# Minibinder substitutions against a Poaceae alpha/beta hydrolase fold-3 protein

The target was an alpha/beta hydrolase fold-3 domain-containing protein from Poaceae.

Target sequence: MRAGAELGMLPHGAKISGGILLVHPYFLGHGKVPSEDRDPVMAENVVKMWRVVRPGTTGVDDPWINPLVAGAPSMEALACGRVLMCLAETDVCRNRGRAYCEGLRASGWAGEVEVLEVAGQGHCFHLGNFACDDAVRQDEVISRFLNLSKIYAAALRS

Starting binder: SIMLLGRSLKQEGDKFYLYTLFLKDGKPYLAVIEYGSDDNAKTVRRRFFDKDDNEVSPSKIKQN

A model of the two together, with the target as the first chain:
């Protein structure tokens, strides 16, 4: 069975013991942001994707799509201790991902947020160009995050 | 262009497997990325599969 983000706020995130891994997540929100204004075709495609994978969604009023929306669950109460957010500078989703992390940090949440933003790369560059230095660095950061979570999980079970 | 459809993470022993379902040029693919027990990206392995579960070359995922 594929592990979804059972307590995560995003369908494209991956939850691990004590943490959440977000790699180029497809967040949306109210208003305008530069990353979406620069690529309106891709911004519309993200909206269309959400209608396919989450039928009946209320769009930017849906906390799964827009975790910063008014009435969403408090970010301070997020039930994990660590978040890794991977972003690409020219990605349509970049600014909304940054806003999530800024909101989480400002909320008084007790955990740690790590952000890796890769300059000069676009959405999901690592899937096709996995041997480039940027993709190798992203893999190192992800690997470290996952392996630290094993240490925390083992300590909790003992 | 690539459009993400979903992700799942599975831990088996010391390793993690990140499954990514995505569309490339309208066609669905599954990426399986294996993260090993160290922090070394050189041990990261990745395999790609089409809709019929046939393994495809990573070059098929590259654009242009």
């Amino acid at each position: 069975m594929r592990a979804g983000a059972e307590l995560g706020m995003l369908p494209h995130g991956a939850k691990i013991s004590g943490g959440i891994l977000l790699v180029h997540p497809y967040f949306l929100g109210h208003g305008k942001v530069p990353s979406e204004d620069r690529d309106p075709v891709m911004a519309e495609n993200v909206v269309k994707m959400w209608r396919v994978v989450r039928p009946g969604t209320t769009g930017v009023d849906d906390p799964w799509i827009n975790p910063l929306v008014a009435g969403a669950p408090s970010m301070e109460a997020l039930a994990c201790g660590r978040v890794l957010m991977c972003l690409a500078e020219t990605d349509v989703c970049r600014n909304r991902g940054r806003a999530y992390c800024e909101g989480l940090r400002a909320s008084g949440w007790a955990g740690e947020v790590e952000v890796l933003e890769v300059a000069g790369q676009g959405h999901c560059f690592h899937l096709g160009n996995f041997a480039c230095d940027d993709a190798v660095r992203q893999d190192e950061v992800i690997s470290r995050f996952l392996n630290l979570s094993k240490i925390y999980a083992a300590a909790l079970r003992s | 262009s690539i459009m993400l459809l979903g992700r799942s993470l599975k831990q088996e022993g010391d390793k993690f497997y990140l499954y990514t379902l995505f569309l490339k040029d309208g066609k669905p693919y599954l990426a399986v990325i294996e993260y090993g027990s160290d922090d070394n990206a050189k041990t990261v392995r990745r395999r790609f599969f089409d809709k019929d579960d046939n393994e495809v070359s990573p070059s098929k995922i590259k654009q242009n």

All structures and outcomes here were computed rather than measured, with each effect judged by comparing predicted interfaces.

## F22M+V44K+I61T

This mutant underperformed the starting design, the initial lead, by a wide margin in silico. Binder Phe22 and Ile61 had rested against target Leu127, and binder Val44 against target Asp139. The mutant could not be placed reliably. Weaker hydrophobic cover of Leu127 was a possible cause, but no substitution was tested alone.

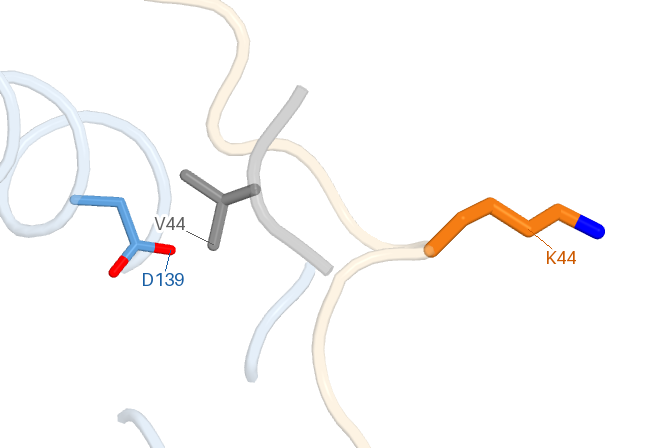
V44K near target Asp139, with the mutant overlaid on the earlier pose (old side chain gray, new orange, target residues blue). Here and below, any dashes link polar atoms that lie close in one sampled model; only those that persist from model to model count as bonds in the text.

## Q11G+F22W+R46F

Q11G+F22W+R46F also heavily underperformed the current lead, and its pose was uncertain. Binder Gln11 had only grazed the target, but Arg46 had lain against target Phe130 and formed a salt bridge with Asp139, which phenylalanine cannot make. That loss, a bulkier ring beside target Leu127 or a strand loosened by glycine could each have contributed.

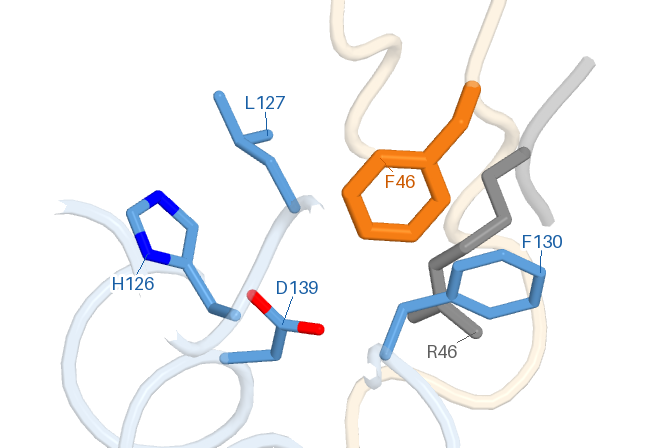
R46F beside target His126, Leu127, Phe130 and Asp139.

## A41V

A41V was level with the current lead in silico and was not kept. The larger side chain retained alanine's contacts with target Val136 and Glu140 and also reached Asp139. Elsewhere, binder Tyr19 met target Leu7, while binder Gly36 lost its backbone hydrogen bond to target Asn147. These changes may have cancelled out.

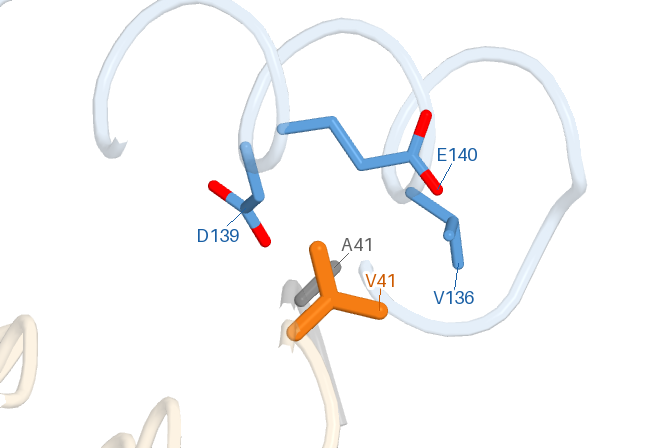
A41V beside target Val136, Asp139 and Glu140.

## L4F+S8E+A31R

In silico, this mutant badly underperformed the current lead. Binder Leu4 had nestled against target Tyr26, His123 and Cys124, with a backbone hydrogen bond to Tyr26, whereas binder Ser8 and Ala31 had made only marginal contact. With no dependable pose, the effect of the ring could not be separated from that of the two new charges.

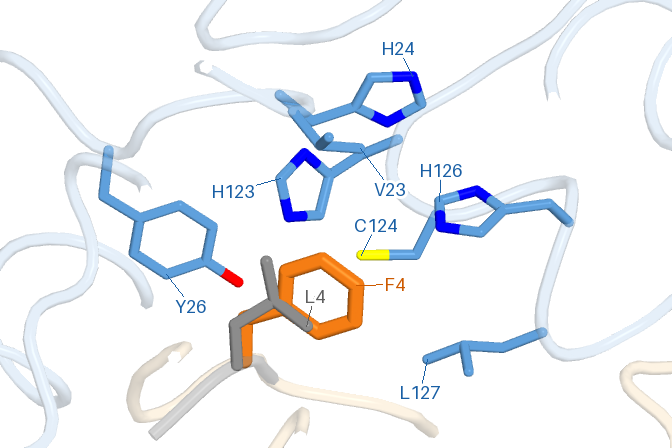
L4F near target Tyr26, His123 and Cys124.

## L18K

L18K underperformed the current lead in silico and left the pose unresolved. Binder Leu18, in the second strand, had no consistent target contact, so lost contacts did not explain the result. Lysine may have brought a charge into surroundings that favored a nonpolar side chain.

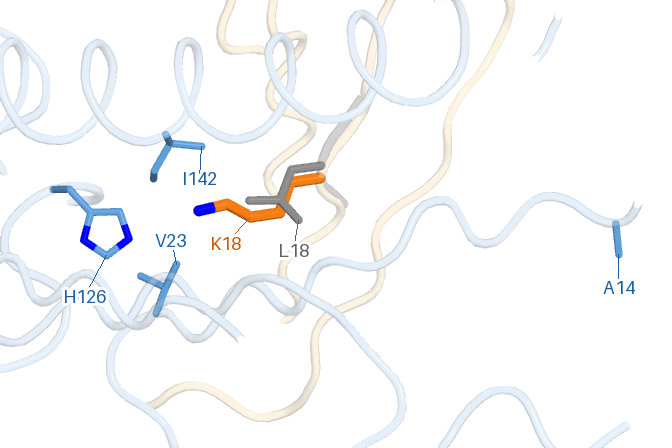
L18K near target Ala14, Val23, His126 and Ile142.

## D39G+I61S

Shortening these two loop side chains gave a mutant that underperformed in silico. Binder Asp39 had leaned on target Arg144 and hydrogen-bonded to Asn147, while Gly39 merely brushed them. Binder Ser61 lost isoleucine's contact with target Leu127. Either loss could have accounted for the drop.

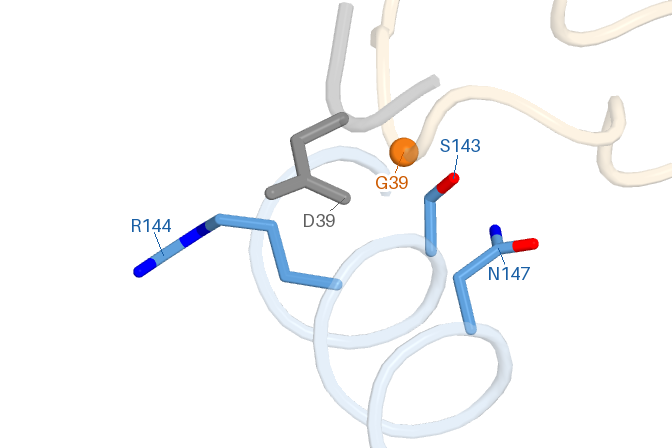
D39G beside target Ser143, Arg144 and Asn147.

## M3F+S37N+K62E

The current lead outperformed this mutant in silico. Binder Met3 had fitted against target Tyr26, Met42, Asn45 and Met49, while binder Ser37 and Lys62 were peripheral. A rigid ring may have suited that largely hydrophobic patch less than flexible methionine, though no trustworthy pose emerged to support this.

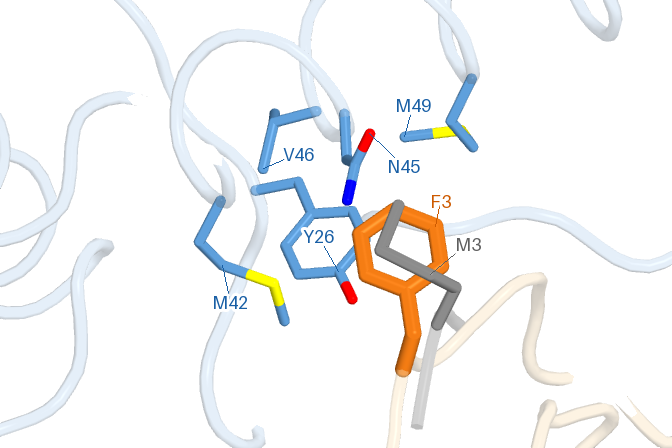
M3F near target Tyr26, Met42, Asn45 and Met49.

## L5S+D14Q+K62Y

This combination made no appreciable difference in silico and was set aside. Binder Gln14 added a second hydrogen bond to target Lys150, Tyr62 settled against target Leu127 and Gly128, and Ser5 remained as marginal as leucine had been. The pose shifted, however, separating binder Ile2 from target Leu127 and binder Met3 from target Tyr26 and Met42, perhaps offsetting the gains.

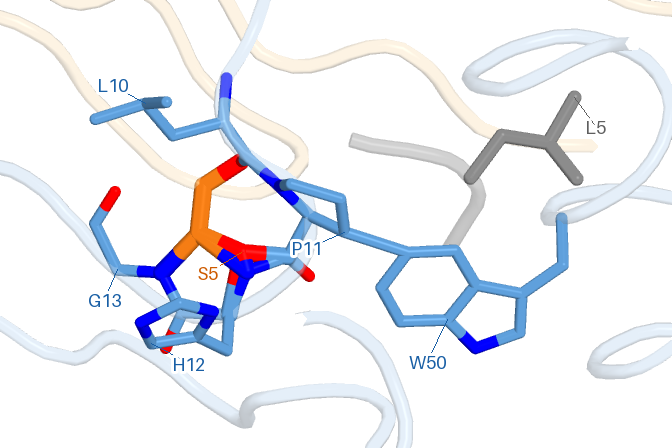
L5S near target Pro11 and His12, with the old binder overlaid on the new pose.

## F16L

On its own, F16L underperformed the current lead severely in silico, with no reliable pose. Binder Phe16, in the second strand, had lain against target Leu146 and Lys150. Leucine is also hydrophobic, so the result suggested that this helical surface needed the ring's reach or flat shape.

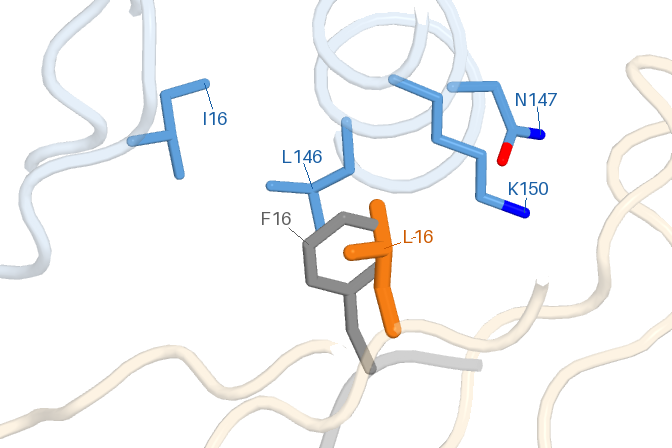
F16L near target Ile16, Leu146, Asn147 and Lys150.

## L9H+F22W

L9H+F22W greatly underperformed in silico. Binder Leu9 had contacted Ala14 and Ile16 on a target strand, a nonpolar site likely to disfavor histidine. The mutant's placement was uncertain, and Trp22 could equally have been responsible, since both mutants carrying it fared very poorly.

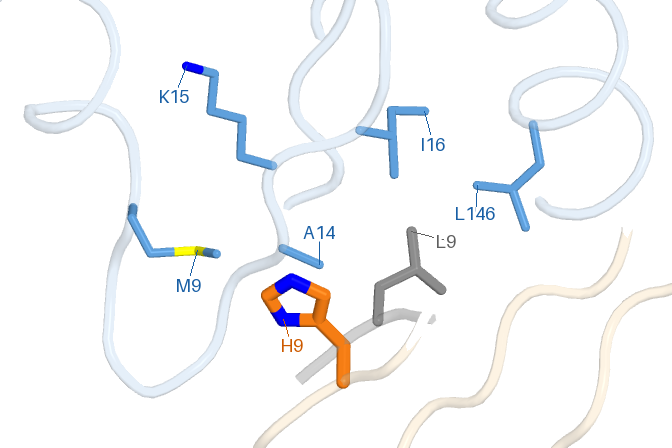
L9H near target Ala14, Lys15 and Ile16.

## L9V+R46Y

This pair outperformed the current lead in silico and replaced it. Binder Val9 kept the contacts with target Ala14 and Ile16, and its branched shape suits a strand. Binder Tyr46 traded the salt bridge to target Asp139 for a hydrogen bond and lay against His126, Phe130 and Asp139. Tyrosine offers both a ring and the hydroxyl that phenylalanine lacks, which may have helped, although neither substitution was isolated.

Elsewhere, binder Phe16 reached target Asn147 and binder Ala41 made a backbone hydrogen bond to target Ser143. Binder Asp14 and Asp39 lost their hydrogen bonds to the target.

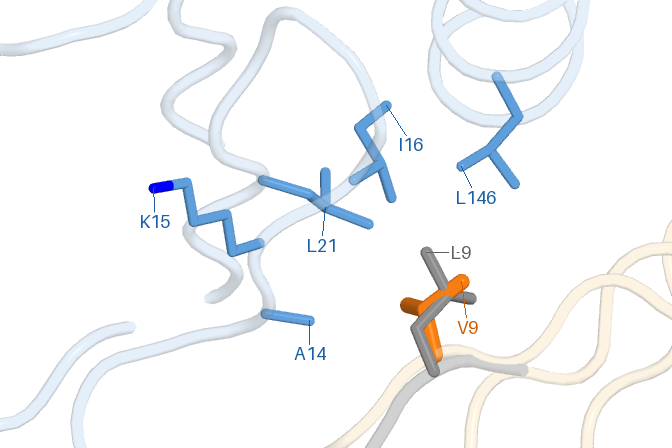
L9V beside target Ala14, Ile16 and Leu21.

## I33Y

Against the new lead, I33Y underperformed in silico. Isoleucine had only skimmed target His126 and Leu127, whereas tyrosine pressed against both and hydrogen-bonded to the His126 backbone. Among other rearrangements, the recently gained contacts of binder Phe16 and Ala41 disappeared. The larger ring may have disturbed the fit, but the contacts gave no clear explanation.

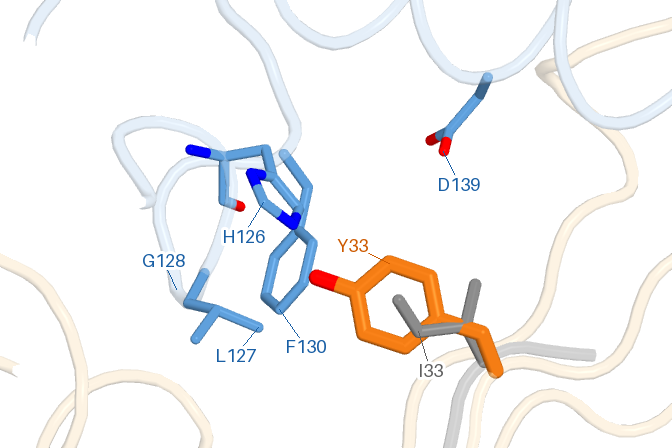
I33Y beside target His126, Leu127 and Phe130.

## M3N+Y19L

M3N+Y19L likewise underperformed the current lead. Binder Met3 had covered target Tyr26, Asn45, Val46 and Met49, but the shorter, polar Asn3 reached only Met42 and Asn45. Binder Leu19 retained tyrosine's contact with target Met9 and added Leu7. Reduced hydrophobic coverage at position 3 was the likelier cost, though it was not tested separately.

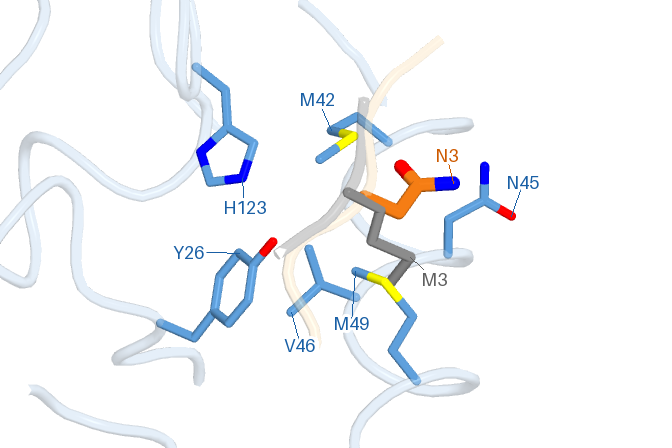
M3N near target Tyr26, Met42, Asn45, Val46 and Met49.

## D38E+F48L

In silico, the current lead outperformed this double mutant. Binder Glu38 made backbone hydrogen bonds to target Ser143 and Asn147 but lacked aspartate's salt bridge with Lys150. Binder Leu48 lost phenylalanine's hold on target Leu127 and Phe130, and binder Tyr46 no longer lay against target Asp139. Both substitutions conserved chemical class, yet each gave up an interaction.

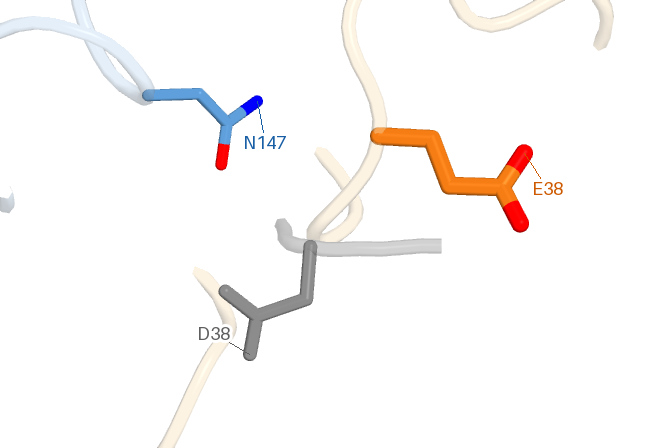
D38E near target Asn147, with the old binder overlaid on the new pose.

## S37P

S37P outperformed the current lead in silico and was carried forward. Binder Ser37 had hydrogen-bonded to target Lys150, whereas proline made only glancing contact. Several interactions shifted: binder Asp14 regained its backbone hydrogen bond to Lys150, and binder Asp39 and Ala41 met target Arg144 and Glu140, respectively, while Ala41 lost its bond to target Ser143. Proline restricts the backbone, so it may have held this loop in a favorable shape.

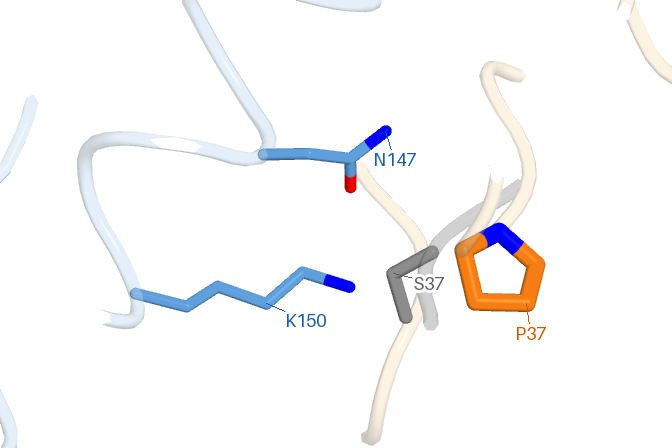
S37P beside target Asn147 and Lys150.

## L4F+L5A+R7Q

These first-strand substitutions roughly matched the current lead in silico and were not adopted. Binder Phe4 spread across target Pro11, His12, Pro25, Tyr26, His123 and Cys124. Binder Ala5 touched target Met49 and made a backbone hydrogen bond to Trp50. Binder Gln7 kept arginine's bonds to the target Leu10 and Val23 backbones and added one to His12. The broader contact brought no advantage, but showed that Phe4 could be tolerated in this setting.

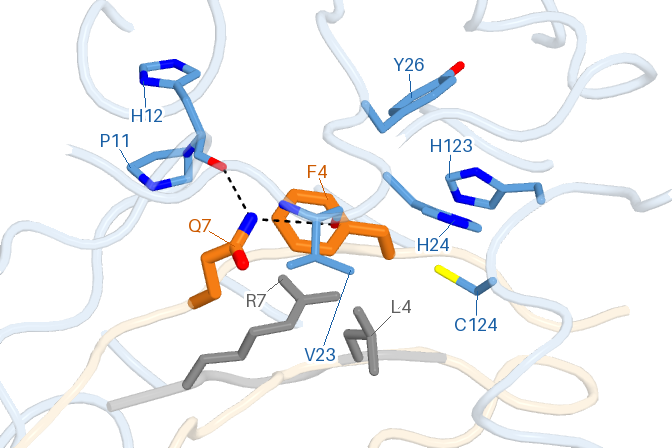
R7Q and L4F near target His12, Val23, Tyr26 and His123.

## L4N+R7E+L18M

This mutant outperformed the current lead in silico and took its place. Binder Asn4 exchanged leucine's contacts with target Tyr26 for hydrogen bonds to His123 and the Val23 and His24 backbones. Binder Glu7 kept a bond to the target Val23 backbone and met Gly13, but lost the backbone pairing with Leu10. Binder Met18 rested on target Val23, where leucine had touched Leu21. Asparagine's amide plausibly suited the available polar groups, though the three substitutions shared the credit.

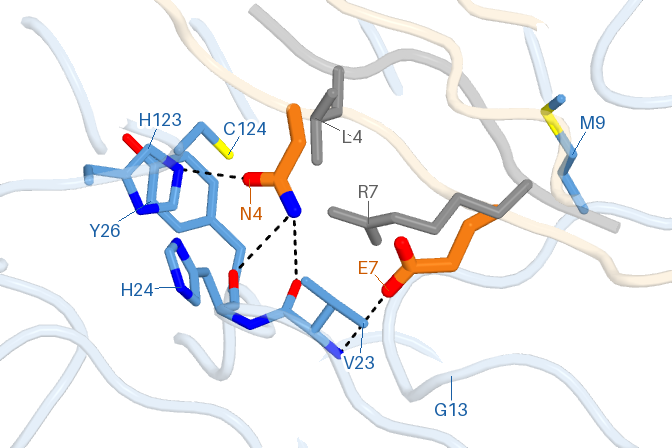
R7E and L4N near target Gly13, Val23, His24 and His123.

## What the predictions favor

The best design carried L4N+R7E+L9V+L18M+S37P+R46Y. It far outperformed the starting design in silico, and its interface was predicted with confidence.

Final binder: SIMNLGESVKQEGDKFYMYTLFLKDGKPYLAVIEYGPDDNAKTVRYRFFDKDDNEVSPSKIKQN

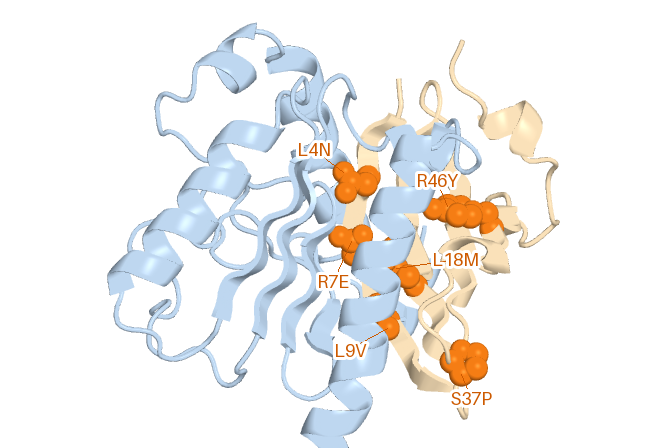
The final complex, with the target pale blue, the binder pale orange and the substituted side chains as orange spheres.

The predictions favored hydrophobic side chains on several target patches: binder Met3 against Tyr26 and Met42, Val9 against Ala14 and Ile16, Met18 against Val23, and Phe16 against Leu146 and Lys150. Binder Phe22 and Phe48 covered target Leu127 and Phe130, respectively.

Polar groups were favored where they found partners. Binder Asn4 bonded to target His123 and the nearby backbone, and the rings of binder Tyr35 and Tyr46 each presented a hydroxyl to target Asp139. The binder loop from Gly36 to Asp39 bonded to target Ser143 and Asn147 and did better with proline at position 37.

The clearest substitutions to avoid were F16L, L18K and I33Y, each of which underperformed alone. Replacing binder Met3, Phe22, Asp39 or Phe48 also looked unfavorable, although that evidence came only from combined mutants. Additional contacts did not by themselves improve predicted binding.